Biochemist: A tyrosine near the start of a helix, beside an open strand edge, marks this site on 4a-hydroxytetrahydrobiopterin dehydratase from an unclassified Rhodobacter.

The target sequence is: MSDQSFSSTICEACTIGAPSATPDELERFLALHSDWKLQAADDYRFLTRAYRFKNYAQALVFTNQVSAIAEAENHHPEITLAYGKATVQWWSHKIKNIHLSDLVFAARTDDIYQTLTIPKV

The starting 65-residue minibinder is: SQRIKIEMGPAPPAELKAPLIKLVKANPHMKDNFQEEFKKLLKKADKDHAKAIREAGKEFGIPLN

Predicted complex (target, then binder):
Amino acid sequence: MSDQSFSSTICEACTIGAPSATPDELERFLALHSDWKLQAADDYRFLTRAYRFKNYAQALVFTNQVSAIAEAENHHPEITLAYGKATVQWWSHKIKNIHLSDLVFAARTDDIYQTLTIPKV
Amino acid sequence: SQRIKIEMGPAPPAELKAPLIKLVKANPHMKDNFQEEFKKLLKKADKDHAKAIREAGKEFGIPLN
Repeated sequence: MSDQSFSSTICEACTIGAPSATPDELERFLALHSDWKLQAADDYRFLTRAYRFKNYAQALVFTNQVSAIAEAENHHPEITLAYGKATVQWWSHKIKNIHLSDLVFAARTDDIYQTLTIPKV
Repeated sequence: SQRIKIEMGPAPPAELKAPLIKLVKANPHMKDNFQEEFKKLLKKADKDHAKAIREAGKEFGIPLN
């Protein structure tokens, strides 16, 4: 775990009563994925990041790819699609908090963005 | 279930319709989500943006007023 990326980690789905991500896991994740922010609403905590694009069509391609990995694993973020921007929030509804799976999927969301914005050889 | 929120921002009407169609086409299980979001957008859209939104909804049989 300590020498592996979050995006490559295999973790179990969150269940009711599952423990939230530990402070050490959160600290390590935020250090590795520094564009993510930990925020709180009235009754839950979540990770959030905004991703920038040139236009609506590029933001949509990203949105659809994040939606595809979410549907494949039945673990879903909240996504806000806007002109030149997509904002993604990860949290686990069953615990109203951040579970290890949210860190894994936030890292996979970063991987999707890097794939779309880094030229391929 | 998944939640996708939609904002228009400064998008021109011509750049709105095709992306909205592609979003609905890629997520056919989320028609209720898109109906809710398109109704929200229509409340504040000018006539040109509203036309683009209604045409995208019509493509997939999403009922809008």

How do they meet?

Structural biologist: The structures, and every verdict on binding, are computed rather than measured. That tyrosine is the target's Y56. The binder's first helix lies against it and continues past target L60 and N64. The binder's first strand pairs with the backbone of target I79 and L81, and the loop between strand and helix rests on target Y83. Each round mutates the best design so far, the parent.

Biochemist: What would you expect from A14->E in the binder's first helix?

Structural biologist: Expect roughly unchanged binding. Neither side chain keeps contact with the target. Binder A26 loses its contact with target N64, at no apparent cost, and the parent stays.

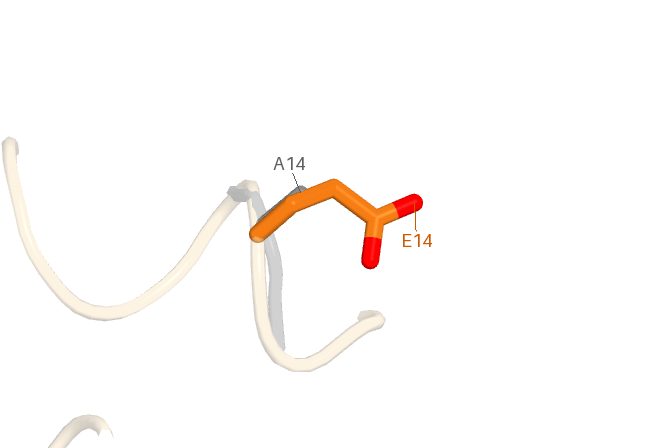
A14->E, with the old side chain gray and the new one orange; target residues, otherwise blue, are too distant to appear. The close-ups each come from a single predicted structure, whose polar contacts are dashed; the text goes by what most predictions agree on, which may be fewer bonds.

Biochemist: What's the verdict on L16->E, in the same helix?

Structural biologist: Unfavourable, with far weaker predicted binding. Both residues lie against target Y56, but a carboxylate probably pays heavily for shedding water beside the ring. Binder A11 also leaves Y56, E15 loses its hydrogen bond to target Y83, and A26 leaves target N64. Leucine stays.

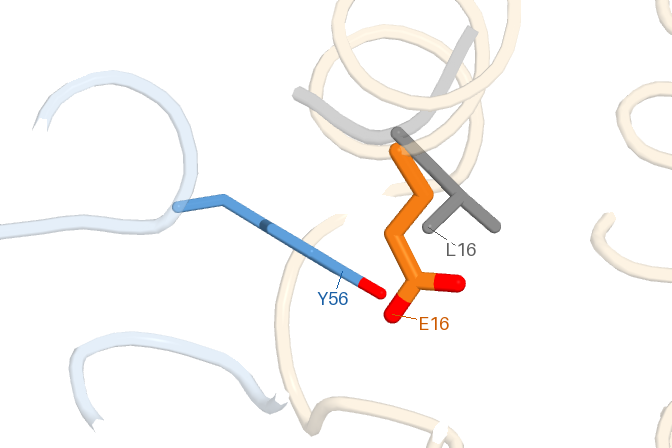
L16->E beside target Y56.

Biochemist: How does P19->A fare against the parent?

Structural biologist: It fares better in the prediction and becomes the parent. Proline touches target Y56, A57 and L60, while alanine reaches only Y56. However, binder E15 trades its hydrogen bond with target Y83 for one to the Y56 backbone and rests against that residue, and binder H29 gains a hydrogen bond to target E71. Removing a proline from the helix may let it settle more comfortably.

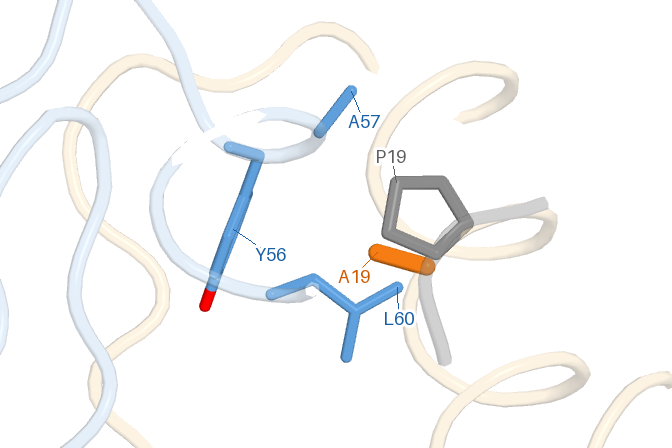
P19->A with target Y56, A57 and L60.

Biochemist: With M30->L, would the binder hold on more firmly?

Structural biologist: No, it is predicted to hold about as firmly as before. This loop position has no lasting target contact with either residue, and methionine remains.

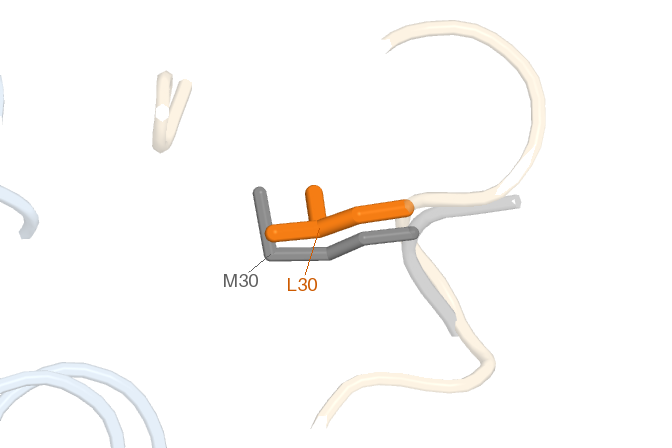
M30->L, with no target residue near enough to draw.

Biochemist: Evaluate Q2->M, just before the binder's strand: better, worse or equivalent?

Structural biologist: A better binder, as modelled, and the new parent. Glutamine hydrogen-bonds to target S67 and leans on H76. Methionine instead nestles against target S67 and P77, and binder R3 gains a backbone hydrogen bond to P77. A flexible nonpolar side chain seems to fit here in a way that extends the strand pairing.

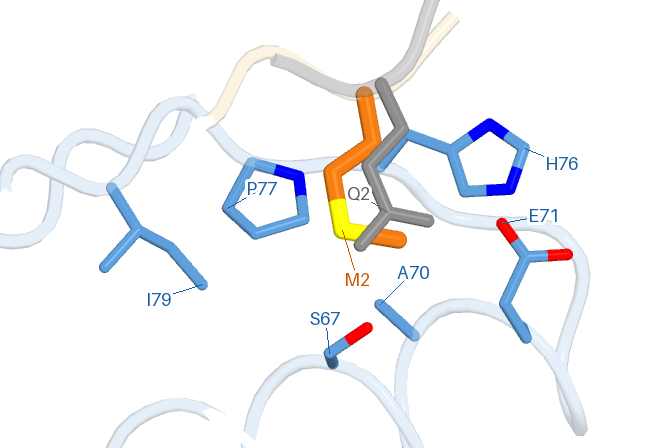
Q2->M among target S67, E71, H76 and P77.

Biochemist: How does E15->K compare with the parent in affinity?

Structural biologist: Its predicted affinity falls short, so it is dropped. Glutamate rests against target Y56 and bonds to its backbone, whereas lysine only grazes it. A positive charge may also be unwelcome near the start of the target helix, where backbone amides point outward.

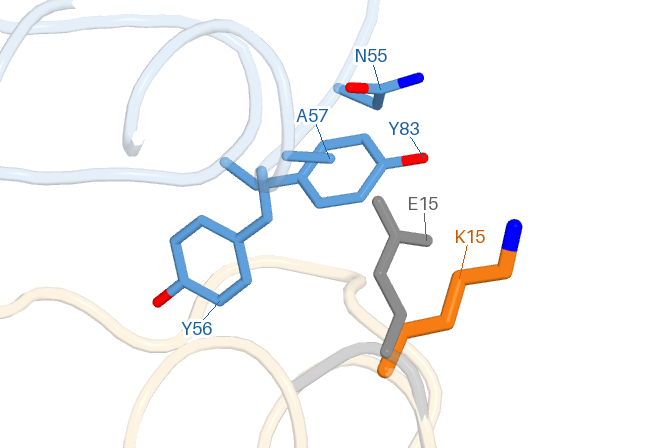
E15->K with target N55, Y56, A57 and Y83.

Biochemist: What would you expect from I4->T in the binder's strand?

Structural biologist: Expect much weaker binding, so isoleucine stays. Both residues only brush target I79, which explains little. Elsewhere, binder R3 loses its backbone bond to target P77, A26 its contact with target N64, and N27 its hydrogen bond to target S67. Isoleucine may help hold the binder's strand and helix in position.

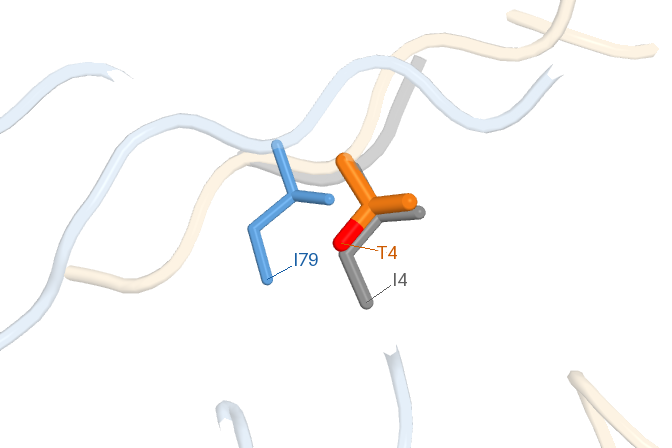
I4->T beside target I79.

Biochemist: What's the verdict on M2->E?

Structural biologist: Unfavourable, with computed binding far weaker. Methionine's packing against target S67 and P77 gives way to contact with H76, and the new carboxylate sits near target E71, which probably repels it. Binder R3 also loses its backbone bond to P77. Methionine is kept.

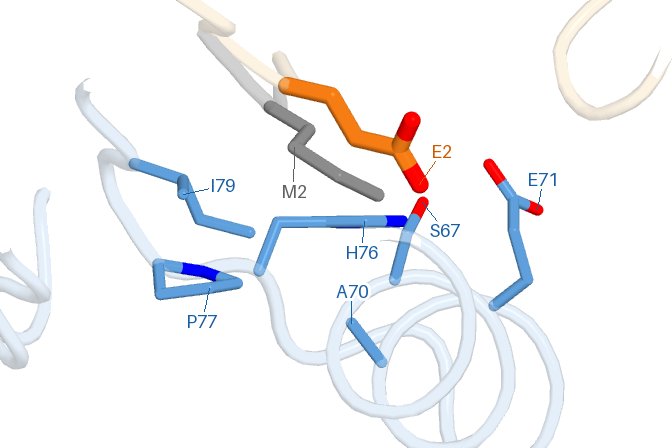
M2->E among target S67, E71, H76 and P77.

Biochemist: How does L16->V fare against the parent?

Structural biologist: It fares worse in the prediction, and leucine stays. Valine still meets target Y56, so the contacts alone don't explain it. Being shorter, it may cover the ring less well, while its nonpolar character could explain a smaller penalty than glutamate's.

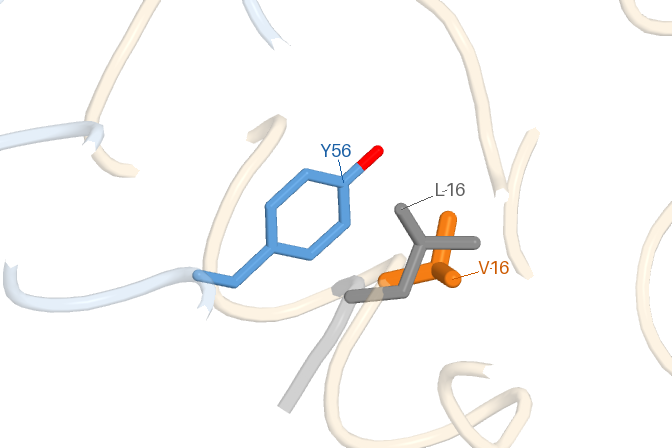
L16->V beside target Y56.

Biochemist: Would E15->V make the binder hold on more firmly?

Structural biologist: Yes, more firmly as modelled, and it joins the parent. The contacts don't account for this, since valine gives up the hydrogen bond to target Y56 and hardly reaches that residue. As it beats both glutamate and lysine, this helix position may prefer a compact, uncharged side chain that sheds water easily.

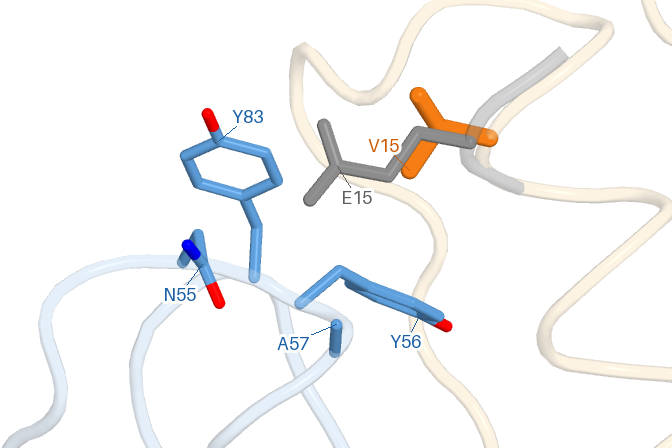
E15->V with target N55, Y56, A57 and Y83.

Biochemist: Evaluate P10->R, in the loop after the binder's strand: better, worse or equivalent?

Structural biologist: Equivalent in predicted binding. Arginine lies against target Y83 as proline does, suggesting that this ring accepts quite different partners. The parent keeps proline.

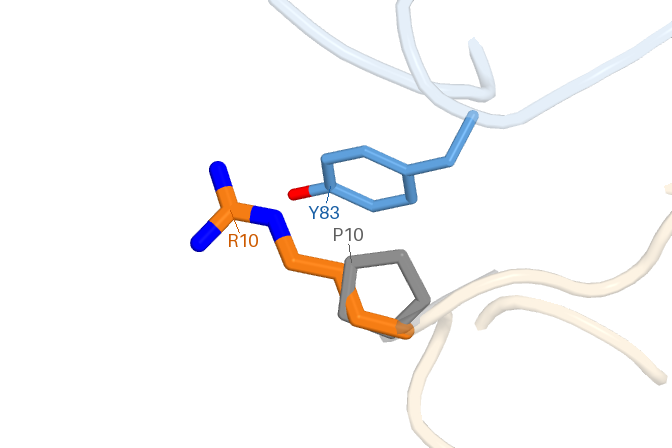
P10->R beside target Y83.

Biochemist: How does S1->Q compare with the parent in affinity?

Structural biologist: Its computed affinity matches the parent's closely. At the binder's tip, either residue only skims target H76 and H93, so the extra length seems to find no use. Serine remains.

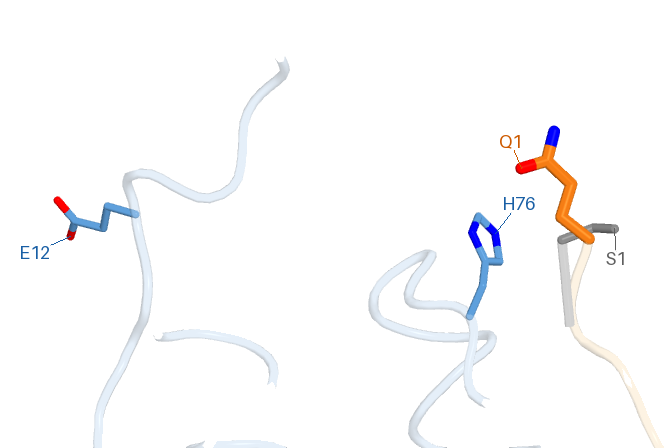
S1->Q with target E12 and H76.

Biochemist: What would you expect from K5->M in the binder's strand?

Structural biologist: Expect little change in binding. The salt bridge to target E78 disappears, but methionine still lies across E78 and T80 and keeps the backbone bonds to target I79 and L81. Binder I4 also closes up against I79. The charge looks dispensable, though lysine stays.

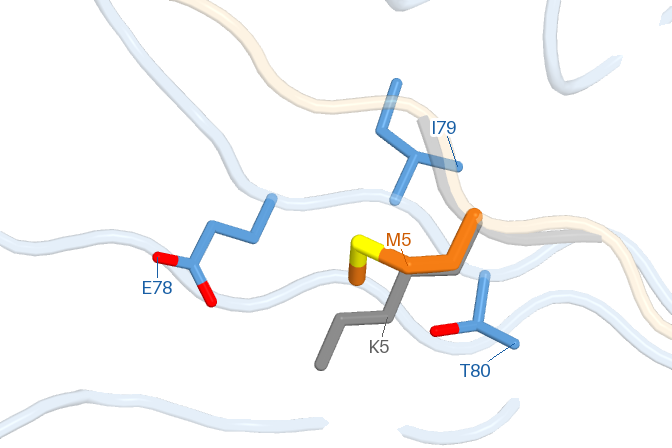
K5->M with target E78, I79 and T80.

Biochemist: And the verdict on K5->Q?

Structural biologist: Neutral, with predicted binding about the same, so lysine stays again. Glutamine loses both the salt bridge and the packing with target E78, retaining target T80 and the backbone bonds, while binder I4 again settles against target I79. Backbone pairing probably matters more here than the side chain.

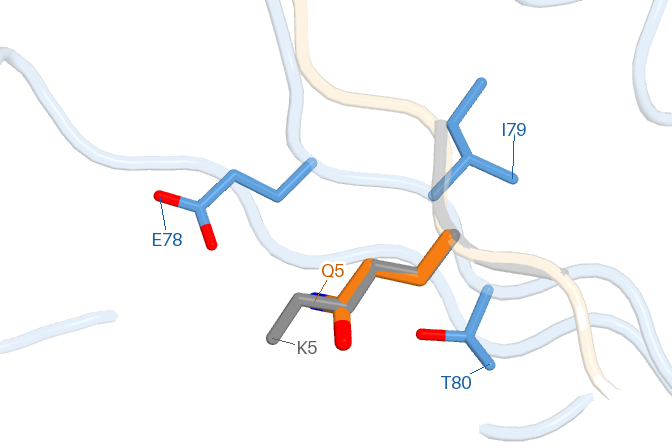
K5->Q with target E78, I79 and T80.

Biochemist: How does A26->Q, at the end of the binder's first helix, fare?

Structural biologist: It fares far worse in the prediction. Alanine sits against target N64, and glutamine keeps that contact and adds a hydrogen bond, so the contacts don't explain the loss. Perhaps the helices approach too closely to fit a longer side chain comfortably. Alanine is kept.

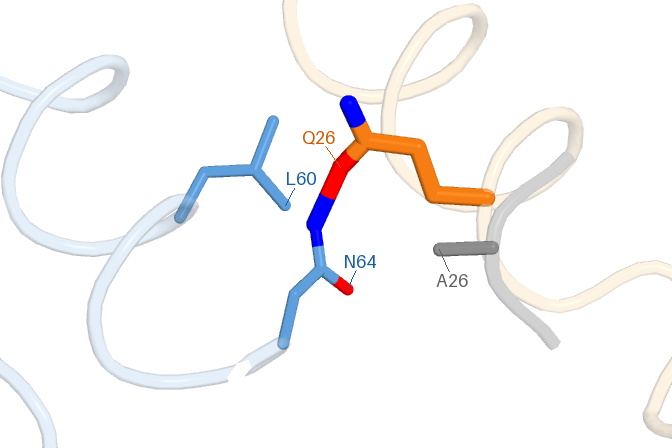
A26->Q with target L60 and N64.

Biochemist: Would H29->S, in the following loop, give a firmer hold?

Structural biologist: No, the modelled hold is about as firm as before. Histidine touches and hydrogen-bonds to target E71, which serine scarcely reaches. That bond may be worth little because water competes for it. Histidine remains.

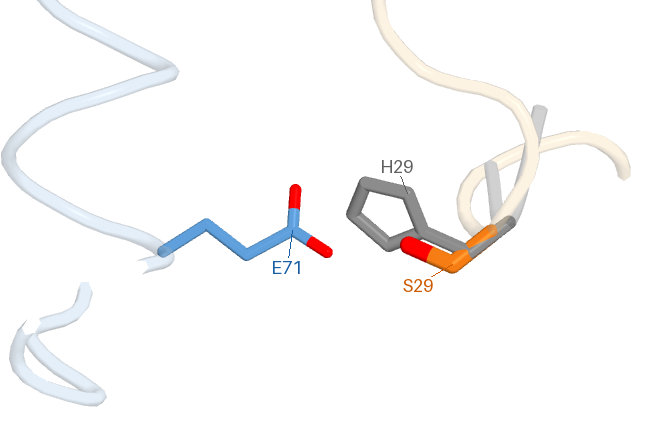
H29->S beside target E71.

Biochemist: Evaluate E55->D, in the binder's third helix: better, worse or equivalent?

Structural biologist: Equivalent, by prediction. The side chain shortens but keeps its charge, and neither version has a steady partner on the target. The parent stands.

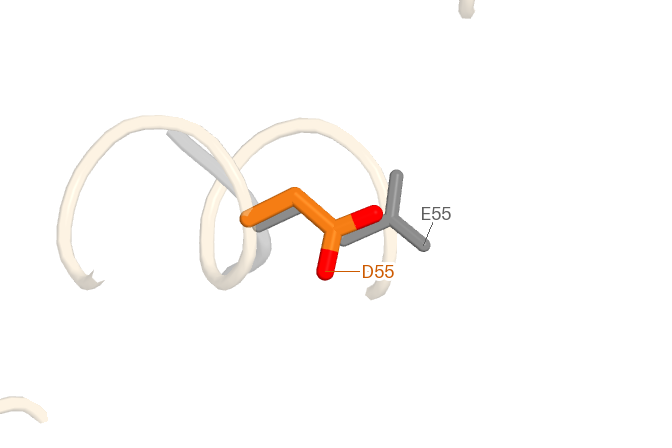
E55->D, with no target residue near enough to draw.

Biochemist: Which design comes out best overall?

Structural biologist: The one carrying Q2->M, E15->V and P19->A. It is predicted to bind far better than the starting design, with a confidently modelled interface.

Its sequence is: SMRIKIEMGPAPPAVLKAALIKLVKANPHMKDNFQEEFKKLLKKADKDHAKAIREAGKEFGIPLN

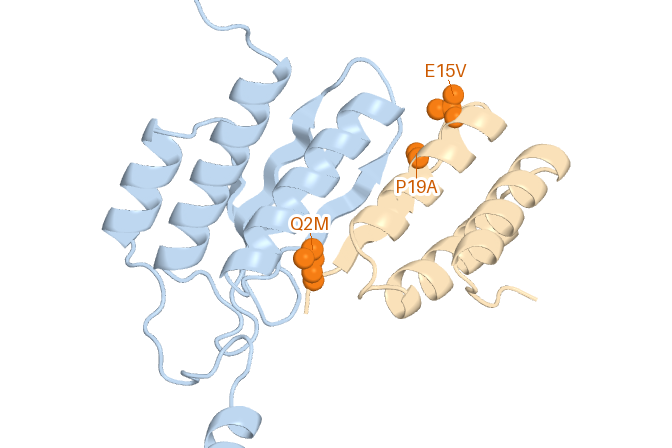
The whole final complex, with the target pale blue, the binder pale orange and the side chains that differ from the start as orange spheres.

Biochemist: So what does this target want from a binder?

Structural biologist: The predictions favor a strand that pairs the backbones of binder R3, K5 and E7 with target P77, I79 and L81, alongside a helix covering target Y56, L60 and N64. At the strand, they favor flexible, nonpolar methionine at binder position 2 and isoleucine at 4. In the helix, they favor compact, uncharged valine at 15, leucine at 16 and alanine at 19 around target Y56, and a small alanine at 26 against target N64. Binder K22 and L23 cover target L60, and binder N27 hydrogen-bonds to target N64 and S67, though no mutation tests them.

Binder positions 1, 5, 10, 14, 29, 30 and 55 tolerate the substitutions tried. The predictions disfavor a negative charge at 2 or 16, threonine at 4, lysine at 15, a shorter side chain at 16, proline at 19 and glutamine's extra bulk at 26, even when it brings a hydrogen bond.